The target was a HotDog ACOT-type domain-containing protein from Gastropoda, possibly a single domain of a longer chain.

Target sequence: MTDSYQEVIIPLGQDQEVRQKYLTSMQGFRFGRILEDMDTFAGLICYTHNQDPSKGQNMKSPLSTVTALVDRIDMHGVALSPFKDVRMCGHVTWVGRSSMEVTMIVEQDMDGTREQVLTARFVMVARNPETKK

Starting minibinder, 78 residues: HRSKYEVAKIAAKMVMESPDGKVSMYEILGLFLENNLSIRMPNKNGDHLVTLEELRDALKEVFADEEDFEAIWERLLQ

A model of the two together, with the target as the first chain:
């Protein structure tokens, strides 16, 4: 019911073709790309939460979510490496009448220790995909 | 890391030089994040794009500790 936790791995340490999508021309980490992934993941978390069959919800609902606001990104002082796998995890932290807050954490394994690199809050709102208004 | 003034100037330039006057909100957010800076970015139209006016509004929070945001904004546009 409230168990909306999900996680995904982006194999930056294992797959050079995937890594290339996250590198700038200066070989730095392309944060805009990871933020796009977080937007997609937030939508998935919301979609899965809204389809919980234990609540008798309409599983054929056409409603989707769109990000209304990226409210807060907290950097934890650990540098992201484009050469190590990225673990992205999140869950719904708040549910309103027509909105949801998703909190996500980006982590990397730094020499055997899992480090939180950043935390972000995305405010998602319901949107009719047919009208997009 | 660039200062918030340098980053804001780069962001304004990105939007002004865009052919349709809009830039992806994630490019702006990423630019700030890369420089260890925070900015709140609403997605008012649901299209994930930021106009110069929307950037200006967001920058008011970034420069809330400054006495004269209008002077800062005018300098950023130069």
């Amino acid at each position: 019911m409230t168990d909306s936790y999900q996680e995904v791995i982006i194999p930056l340490g294992q797959d050079q073709e995937v890594r290339q999508k996250y590198l700038t021309s200066m070989q730095g980490f392309r944060f805009g790309r990871i933020l796009e992934d977080m937007d997609t993941f937030a939508g998935l978390i919301c979609y899965t939460h809204n389809q919980d069959p234990s609540k008798g919800q309409n599983m054929k609902s056409p409603l989707s979510t769109v990000t209304a606001l990226v409210d807060r990104i907290d950097m934890h002082g650990v540098a992201l490496s484009p050469f190590k796998d990225v673990r992205m995890c999140g869950h719904v932290t708040w549910v309103g009448r027509s909105s949801m807050e998703v909190t996500m954490i980006v982590e990397q394994d730094m020499d055997g220790t899992r480090e939180q690199v950043l935390t972000a809050r995305f405010v998602m709102v319901a949107r009719n995909p047919e009208t997009k208004k | 890391h660039r200062s918030k003034y340098e980053v804001a100037k780069i962001a304004a330039k990105m939007v002004m030089e865009s052919p349709d006057g809009k830039v992806s909100m994630y490019e702006i957010l990423g630019l700030f994040l890369e420089n260890n800076l925070s900015i709140r970015m609403p997605n008012k139209n649901g299209d994930h794009l930021v106009t110069l006016e929307e950037l200006r509004d967001a920058l008011k929070e970034v420069f809330a500790d400054e006495e004269d945001f209008e002077a800062i904004w005018e300098r950023l546009l130069q």

The site on the target combined a helix bearing Phe31, Leu35, Glu36 and Asp39 with a strand running from Val66 to Val70. Target Phe122 and the loop residues Arg30, Asp71, Ile73 and Met75 also belonged to it. The binder faced this surface with its second helix and the loop that followed. All structures and effects on binding were computed, not measured, and may be in error.

Each mutant was made from, and compared with, the best design up to that point, called the parent sequence. Substitutions always refer to the binder.

## Mutant 1

Glu61→Asp left predicted binding essentially unchanged and was not kept. Position 61 lay in the binder's third helix, where neither acidic side chain made steady contact with the target.

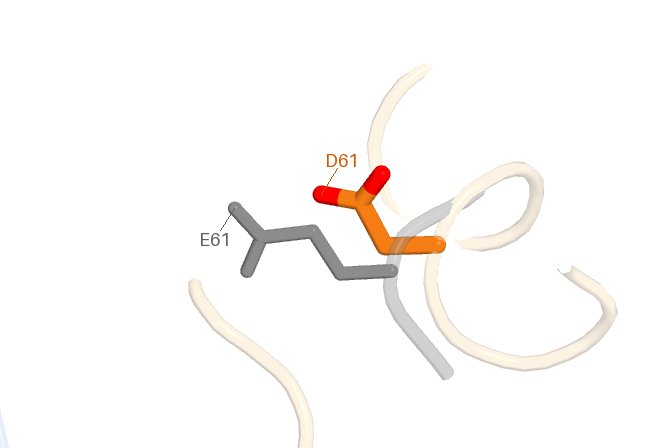
Glu61→Asp, with the old side chain gray and the new one orange; target residues, blue in close-ups, are too distant to appear here. In every panel, a dashed line is a polar contact in that particular model; the text follows the consensus of the predictions, so the two can differ.

## Mutant 2

Leu33→Trp/Glu34→Lys/Met41→Tyr was predicted to impair binding and was discarded. Binder Leu33 had rested against target Phe31, Ile73 and Met75, binder Glu34 had adjoined the same phenylalanine, and binder Met41 had only grazed the strand. The mutant could not be placed reliably. Tryptophan may have been too bulky for the hydrophobic patch, although its effect was not isolated.

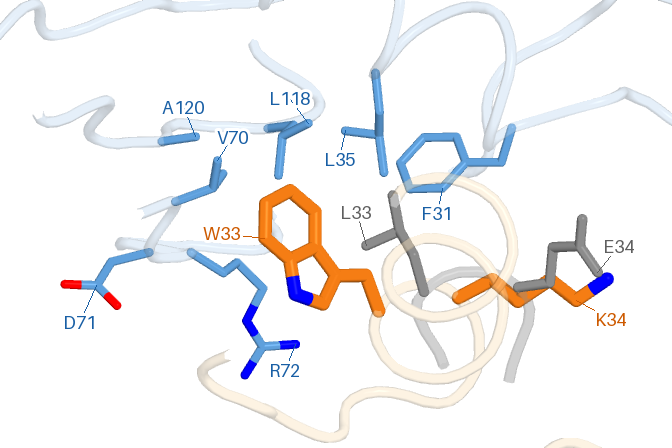
Leu33→Trp/Glu34→Lys, with target residues including Phe31, Leu35 and Val70.

## Mutant 3

Leu29→Gly/Glu34→Arg/Arg40→Leu came out behind in the prediction, so the parent sequence stood. The substitutions removed the side chain that met target Val70, reversed a charge beside target Phe31 and took away the salt-bridge partner of target Asp71. Glycine may also have loosened the second helix. With no dependable model of the complex, these effects could not be separated.

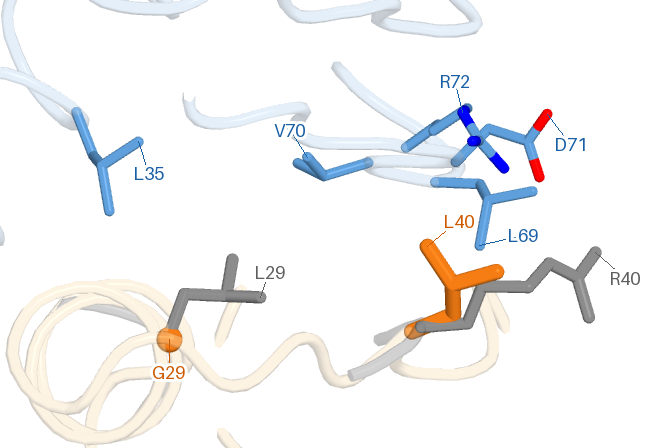
Leu29→Gly/Arg40→Leu, laid onto the pose of the parent sequence, with target Leu35, Leu69, Val70, Asp71 and Arg72.

## Mutant 4

Leu29→Met was predicted to improve binding, and this mutant became the parent sequence. Both side chains reached from the second helix to target Val70, but neighboring contacts shifted. Binder Tyr26 exchanged target Phe122 for Val70, and binder Leu33 gained target Leu35. The longer, unbranched methionine plausibly let the helix settle more snugly onto this hydrophobic surface.

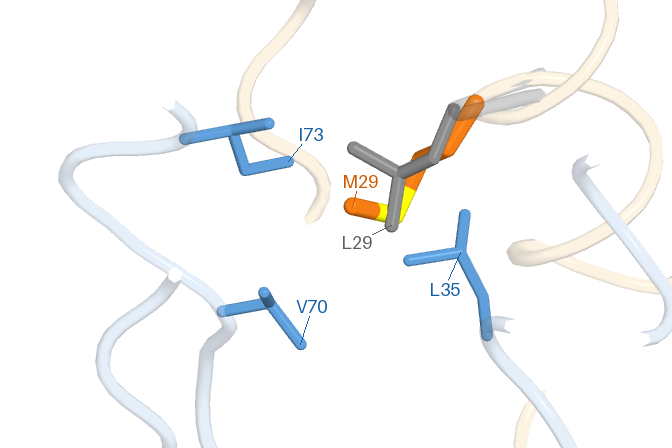
Leu29→Met, with target Leu35, Val70 and Ile73.

## Mutant 5

Arg40→Phe was predicted to be harmless, but offered no clear advantage and was not adopted. The ring kept contact with target Leu69 while giving up the salt bridge to target Asp71. Binder Pro42 left target Leu69 and binder His48 lost a hydrogen bond to target Asp39, whereas binder Tyr26 regained target Phe122. The salt bridge thus appeared dispensable, or at least replaceable by nonpolar contact.

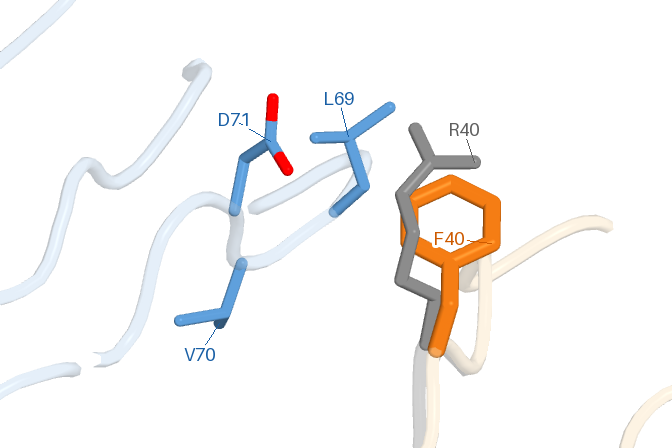
Arg40→Phe, with target Leu69, Val70 and Asp71.

## Mutant 6

With Tyr26→Phe/Gly30→Val/Glu34→Phe, predicted binding was greatly reduced, and the mutant was dropped. Binder Tyr26 had lain against target Leu35, Glu36, Asp39 and Val70, forming a hydrogen bond to Asp39 that phenylalanine cannot make. Binder Gly30 had skimmed target Phe31, Gly32 and Leu35, where valine may have lacked room. No reliable binding mode emerged to confirm either explanation.

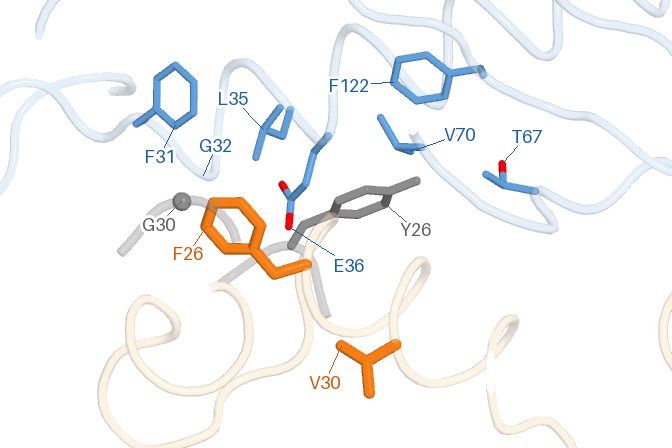
Tyr26→Phe/Gly30→Val, with target residues including Phe31, Gly32, Leu35 and Glu36.

## Mutant 7

Arg2→Leu/Tyr26→Phe/Asn36→Gly was predicted to destabilize the complex and was not kept. Binder Phe26 still met target Leu35, Glu36 and Asp39, but lacked the hydrogen bond and the contact with target Val70. Binder loop positions 2 and 36 had no steady target contact, making the missing hydroxyl the likeliest cause. The larger setback in mutant 6 therefore probably involved its substitutions at position 30, 34 or both.

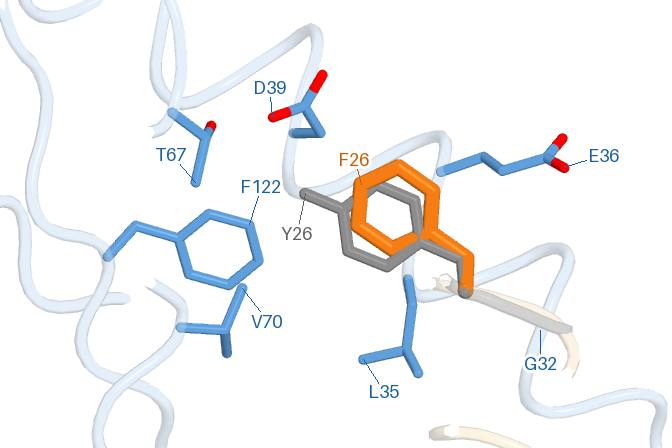
Tyr26→Phe, with target residues including Leu35, Glu36, Asp39 and Val70.

## Mutant 8

Tyr26→Met/Met29→Leu/Asn45→Lys came out behind the parent sequence in the prediction and was set aside. Binder Met26 covered the same target residues as tyrosine without hydrogen bonding to target Asp39. Restoring binder Leu29 undid the earlier favorable substitution, and binder Leu33 lost target Leu35. The salt bridge from binder Arg40 also disappeared, as did a marginal contact between position 45 and target Lys132. Several of these losses may have contributed.

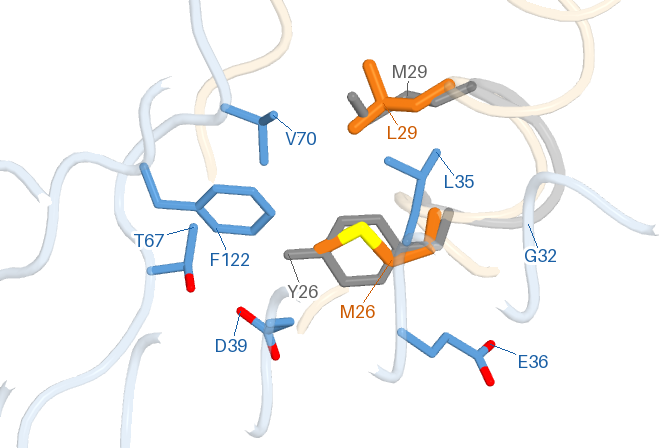
Tyr26→Met/Met29→Leu, with target residues including Leu35, Asp39 and Val70.

## Mutant 9

Tyr26→Arg was predicted to be very harmful and was rejected. The binder no longer had a well-defined position on the target. Although arginine might have paired with target Glu36 or Asp39, a flexible, charged side chain apparently could not replace an aromatic ring beside target Leu35 and Val70.

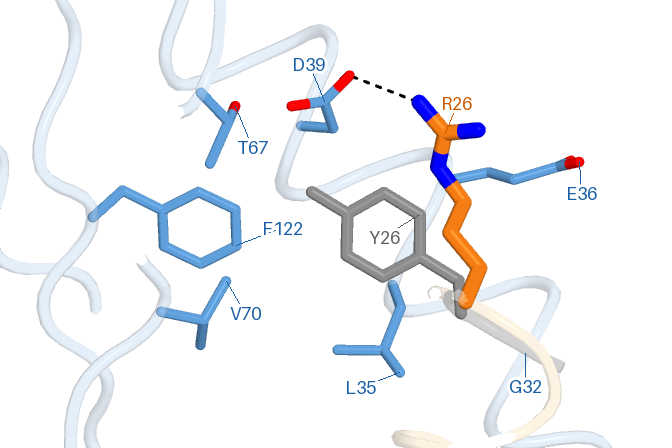
Tyr26→Arg, with target residues including Leu35, Glu36 and Asp39.

## Mutant 10

Tyr26→Glu/Glu27→Ile/Arg40→Phe was predicted to impair binding severely, and the parent sequence remained. The modelled arrangement was uncertain, but binder Glu26 would have brought negative charge toward target Glu36 and Asp39, and binder Ile27 could not keep the salt bridge to target Arg30. Because Arg40→Phe alone had been tolerated, the other two substitutions were the stronger suspects.

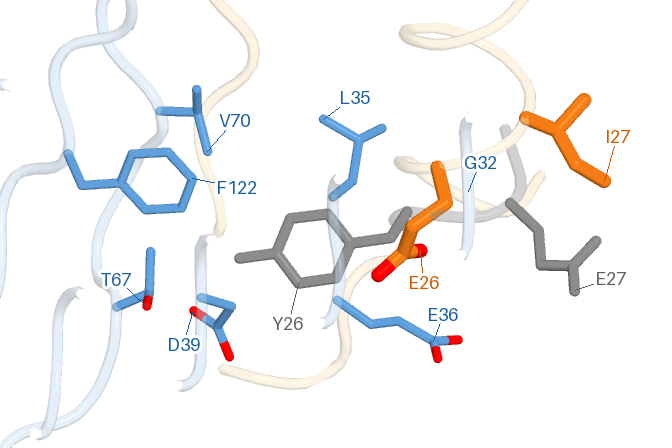
Tyr26→Glu/Glu27→Ile, with target residues including Leu35, Glu36 and Asp39.

## Mutant 11

Glu27→Gln/Arg40→Trp/Asn43→Gln reduced predicted binding and was not carried forward. The salt bridges to target Arg30 and Asp71 were lost, although binder Trp40 still lay against target Leu69. Binder Gln43 kept the main-chain hydrogen bond with target Ala68, but not asparagine's close packing there or its bond to the backbone of target Thr67. The longer amide may have fitted the strand poorly. Binder Pro42 and His48 lost contacts as well.

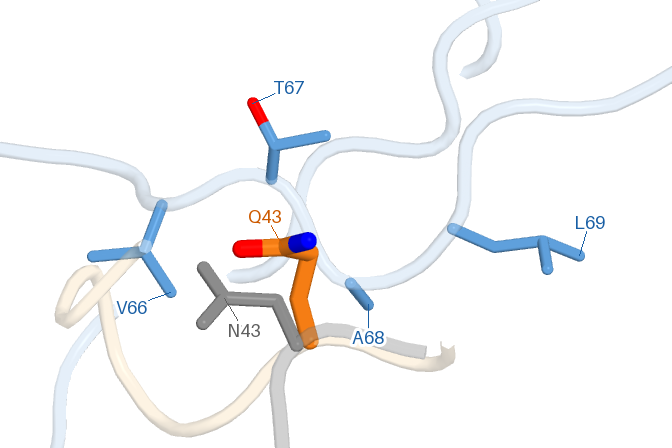
Asn43→Gln, with target Val66, Thr67, Ala68 and Leu69.

## Mutant 12

Ser24→Thr/Tyr26→His/Asn43→Phe fell far behind in the prediction and was discarded. No trustworthy complex was obtained. Binder Ser24 had only brushed target Glu36, so the other changes seemed more consequential: histidine may have been too short to reach target Asp39, and phenylalanine had no amide to offer the backbone of target Thr67.

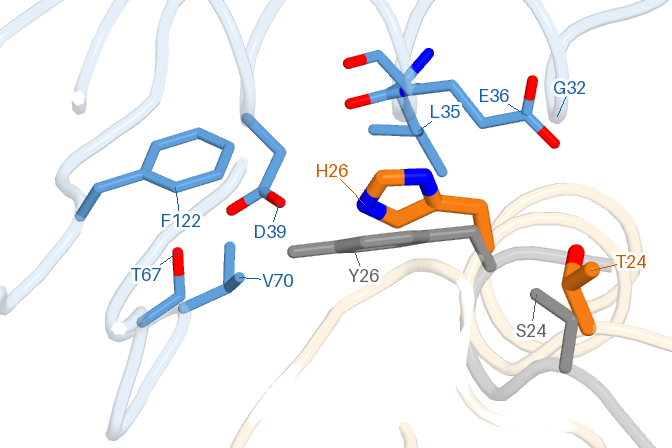
Ser24→Thr/Tyr26→His, with target residues including Glu36, Asp39 and Thr67.

## Mutant 13

Glu27→Gln/Glu34→Asp/Met41→Phe was predicted to be harmful and was not retained. Neutralizing binder Glu27 removed a like charge near target Glu36, but also the salt bridge to target Arg30. The shorter binder Asp34 scarcely reached target Phe31, and binder Pro42 lost target Leu69. Position 41 remained marginal, suggesting that the cost came from these other losses.

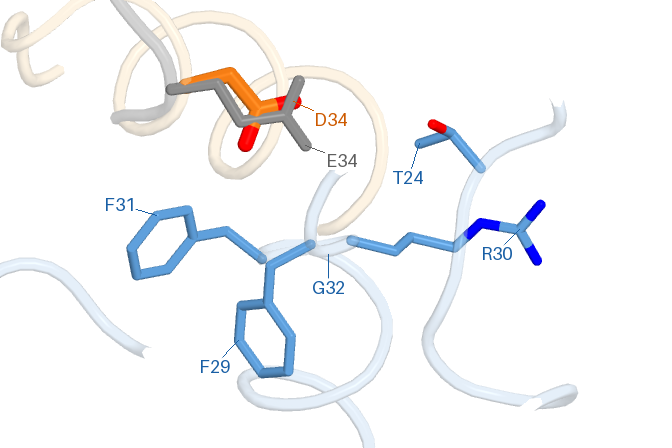
Glu34→Asp, with target residues including Phe29, Arg30 and Phe31.

## Mutant 14

After Lys60→Arg, predicted binding was about the same, and the parent sequence was kept. The exchange preserved a positive charge in the third helix, where neither residue steadily engaged the target.

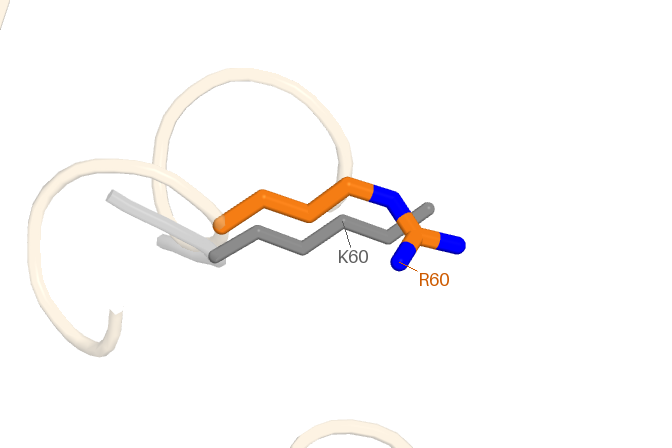
Lys60→Arg, with no target residue near enough to be drawn.

## Mutant 15

Pro42→Ala/Asn45→Gly/Glu67→Pro was predicted to stabilize the complex greatly and became the new parent sequence. Binder Ala42 touched target Leu69 more lightly than proline had, binder Gly45 gave up a faint contact with target Lys132, and binder position 67 stayed out of the interface. However, binder Met41 gained a main-chain hydrogen bond with target Val70, and binder Tyr26 recovered target Phe122. Removing proline and adding glycine may have freed the loop to align with the target strand, though no substitution was tested alone.

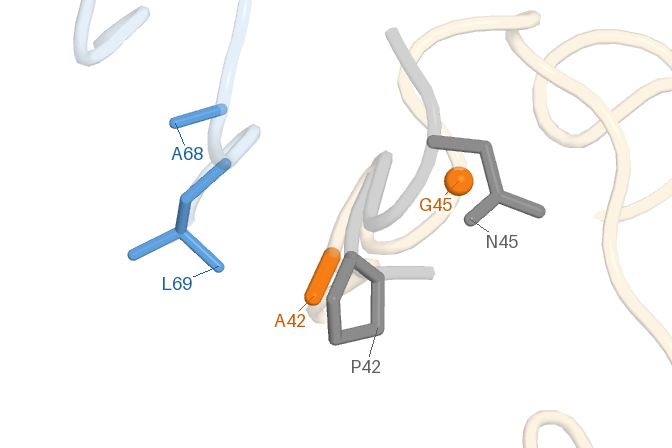
Pro42→Ala/Asn45→Gly, with target Ala68 and Leu69.

## Mutant 16

Leu33→Gly sharply reduced predicted binding and was rejected. Leucine had nestled among target Phe31, Leu35, Ile73 and Met75, whereas glycine made only glancing contact with Phe31 and Met75. Lost hydrophobic burial was the probable cause, perhaps compounded by a less stable helix.

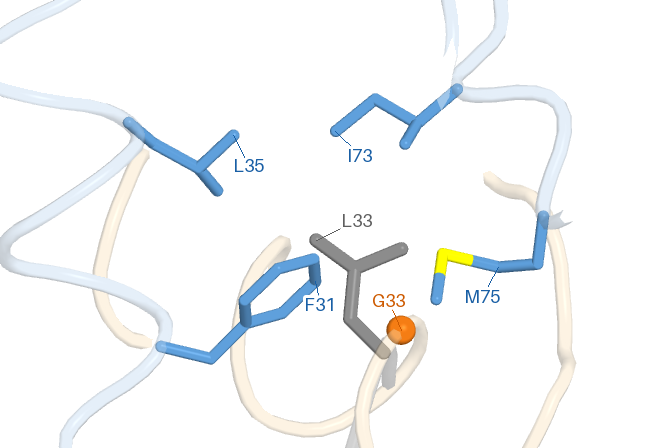
Leu33→Gly, with target Phe31, Leu35, Ile73 and Met75.

## Mutant 17

Tyr26→Asn/Leu33→Trp/Met41→Ile was predicted to destabilize the complex strongly and was dropped. The binder's placement was too uncertain to show new contacts. Asparagine probably underfilled the tyrosine's space, tryptophan may have crowded the leucine's, and the β-branched isoleucine could have disturbed backbone pairing with target Val70.

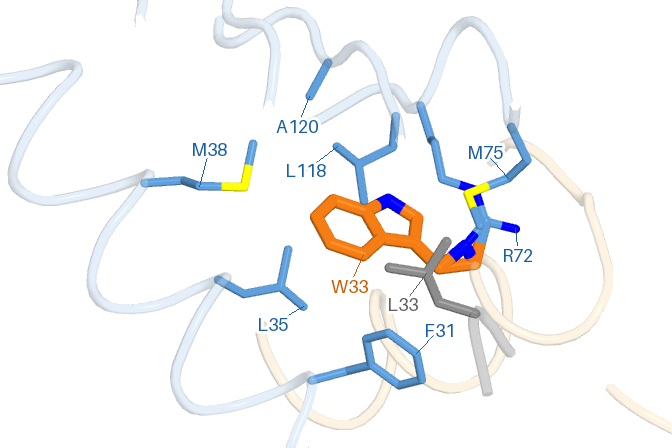
Leu33→Trp, with target residues including Phe31, Leu35, Met38 and Met75.

## Mutant 18

Tyr26→Ile came out far behind in the prediction and was not kept. The model gave no convincing orientation for the binder. Isoleucine lacked both the ring that had spanned target Leu35, Val70 and Phe122 and the hydroxyl for target Asp39, suggesting that hydrophobicity alone was insufficient here.

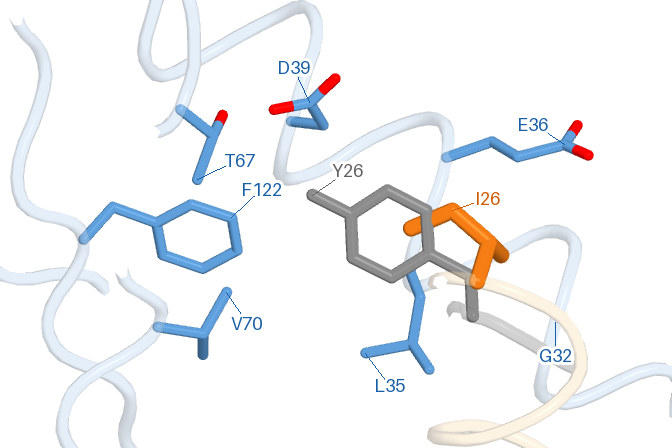
Tyr26→Ile, with target residues including Leu35, Asp39, Val70 and Phe122.

## Final design

The best design was mutant 15, which carried Leu29→Met/Pro42→Ala/Asn45→Gly/Glu67→Pro and came out far ahead of the starting minibinder in the prediction.

Final sequence: HRSKYEVAKIAAKMVMESPDGKVSMYEIMGLFLENNLSIRMANKGGDHLVTLEELRDALKEVFADEPDFEAIWERLLQ

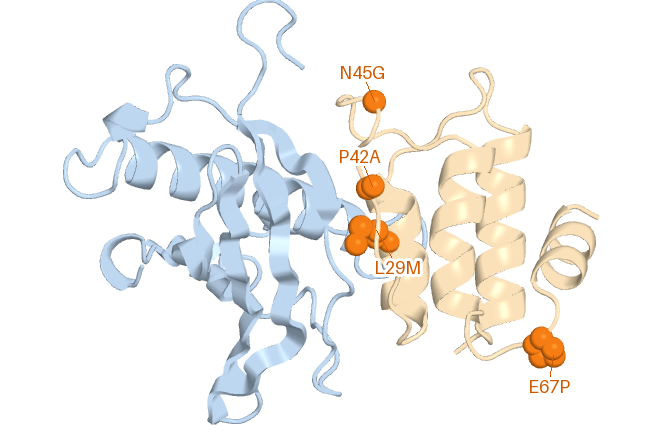
The whole final complex, with the target pale blue, the binder pale orange and side chains that differ from the start as orange spheres.

## What the predictions favored

On the binder's second helix, the predictions favored tyrosine at position 26, combining a ring for target Leu35, Val70 and Phe122 with a hydroxyl for target Asp39. They preferred methionine to leucine at 29, beside target Val70, and a medium-sized aliphatic leucine at 33 for the patch around target Phe31. Glutamate at 27 for target Arg30, glycine at 30 and glutamate at 34 were supported only by mutants with several substitutions.

In the following loop, the favored design hydrogen bonded to the target's backbone: binder Ser38 to target Ile73, binder Met41 to target Val70, and binder Asn43 to target Thr67 and Ala68. Binder His48 also bonded to target Asp39. Small residues at 42 and 45, introduced together with binder Pro67, suited this arrangement, while position 40 accepted arginine or phenylalanine against target Leu69.

The predictions argued most clearly against replacing binder Tyr26 or removing the side chain of binder Leu33. Less directly, they advised against extra bulk at binder positions 30, 33 and 43, and against losing the negative charge at 27.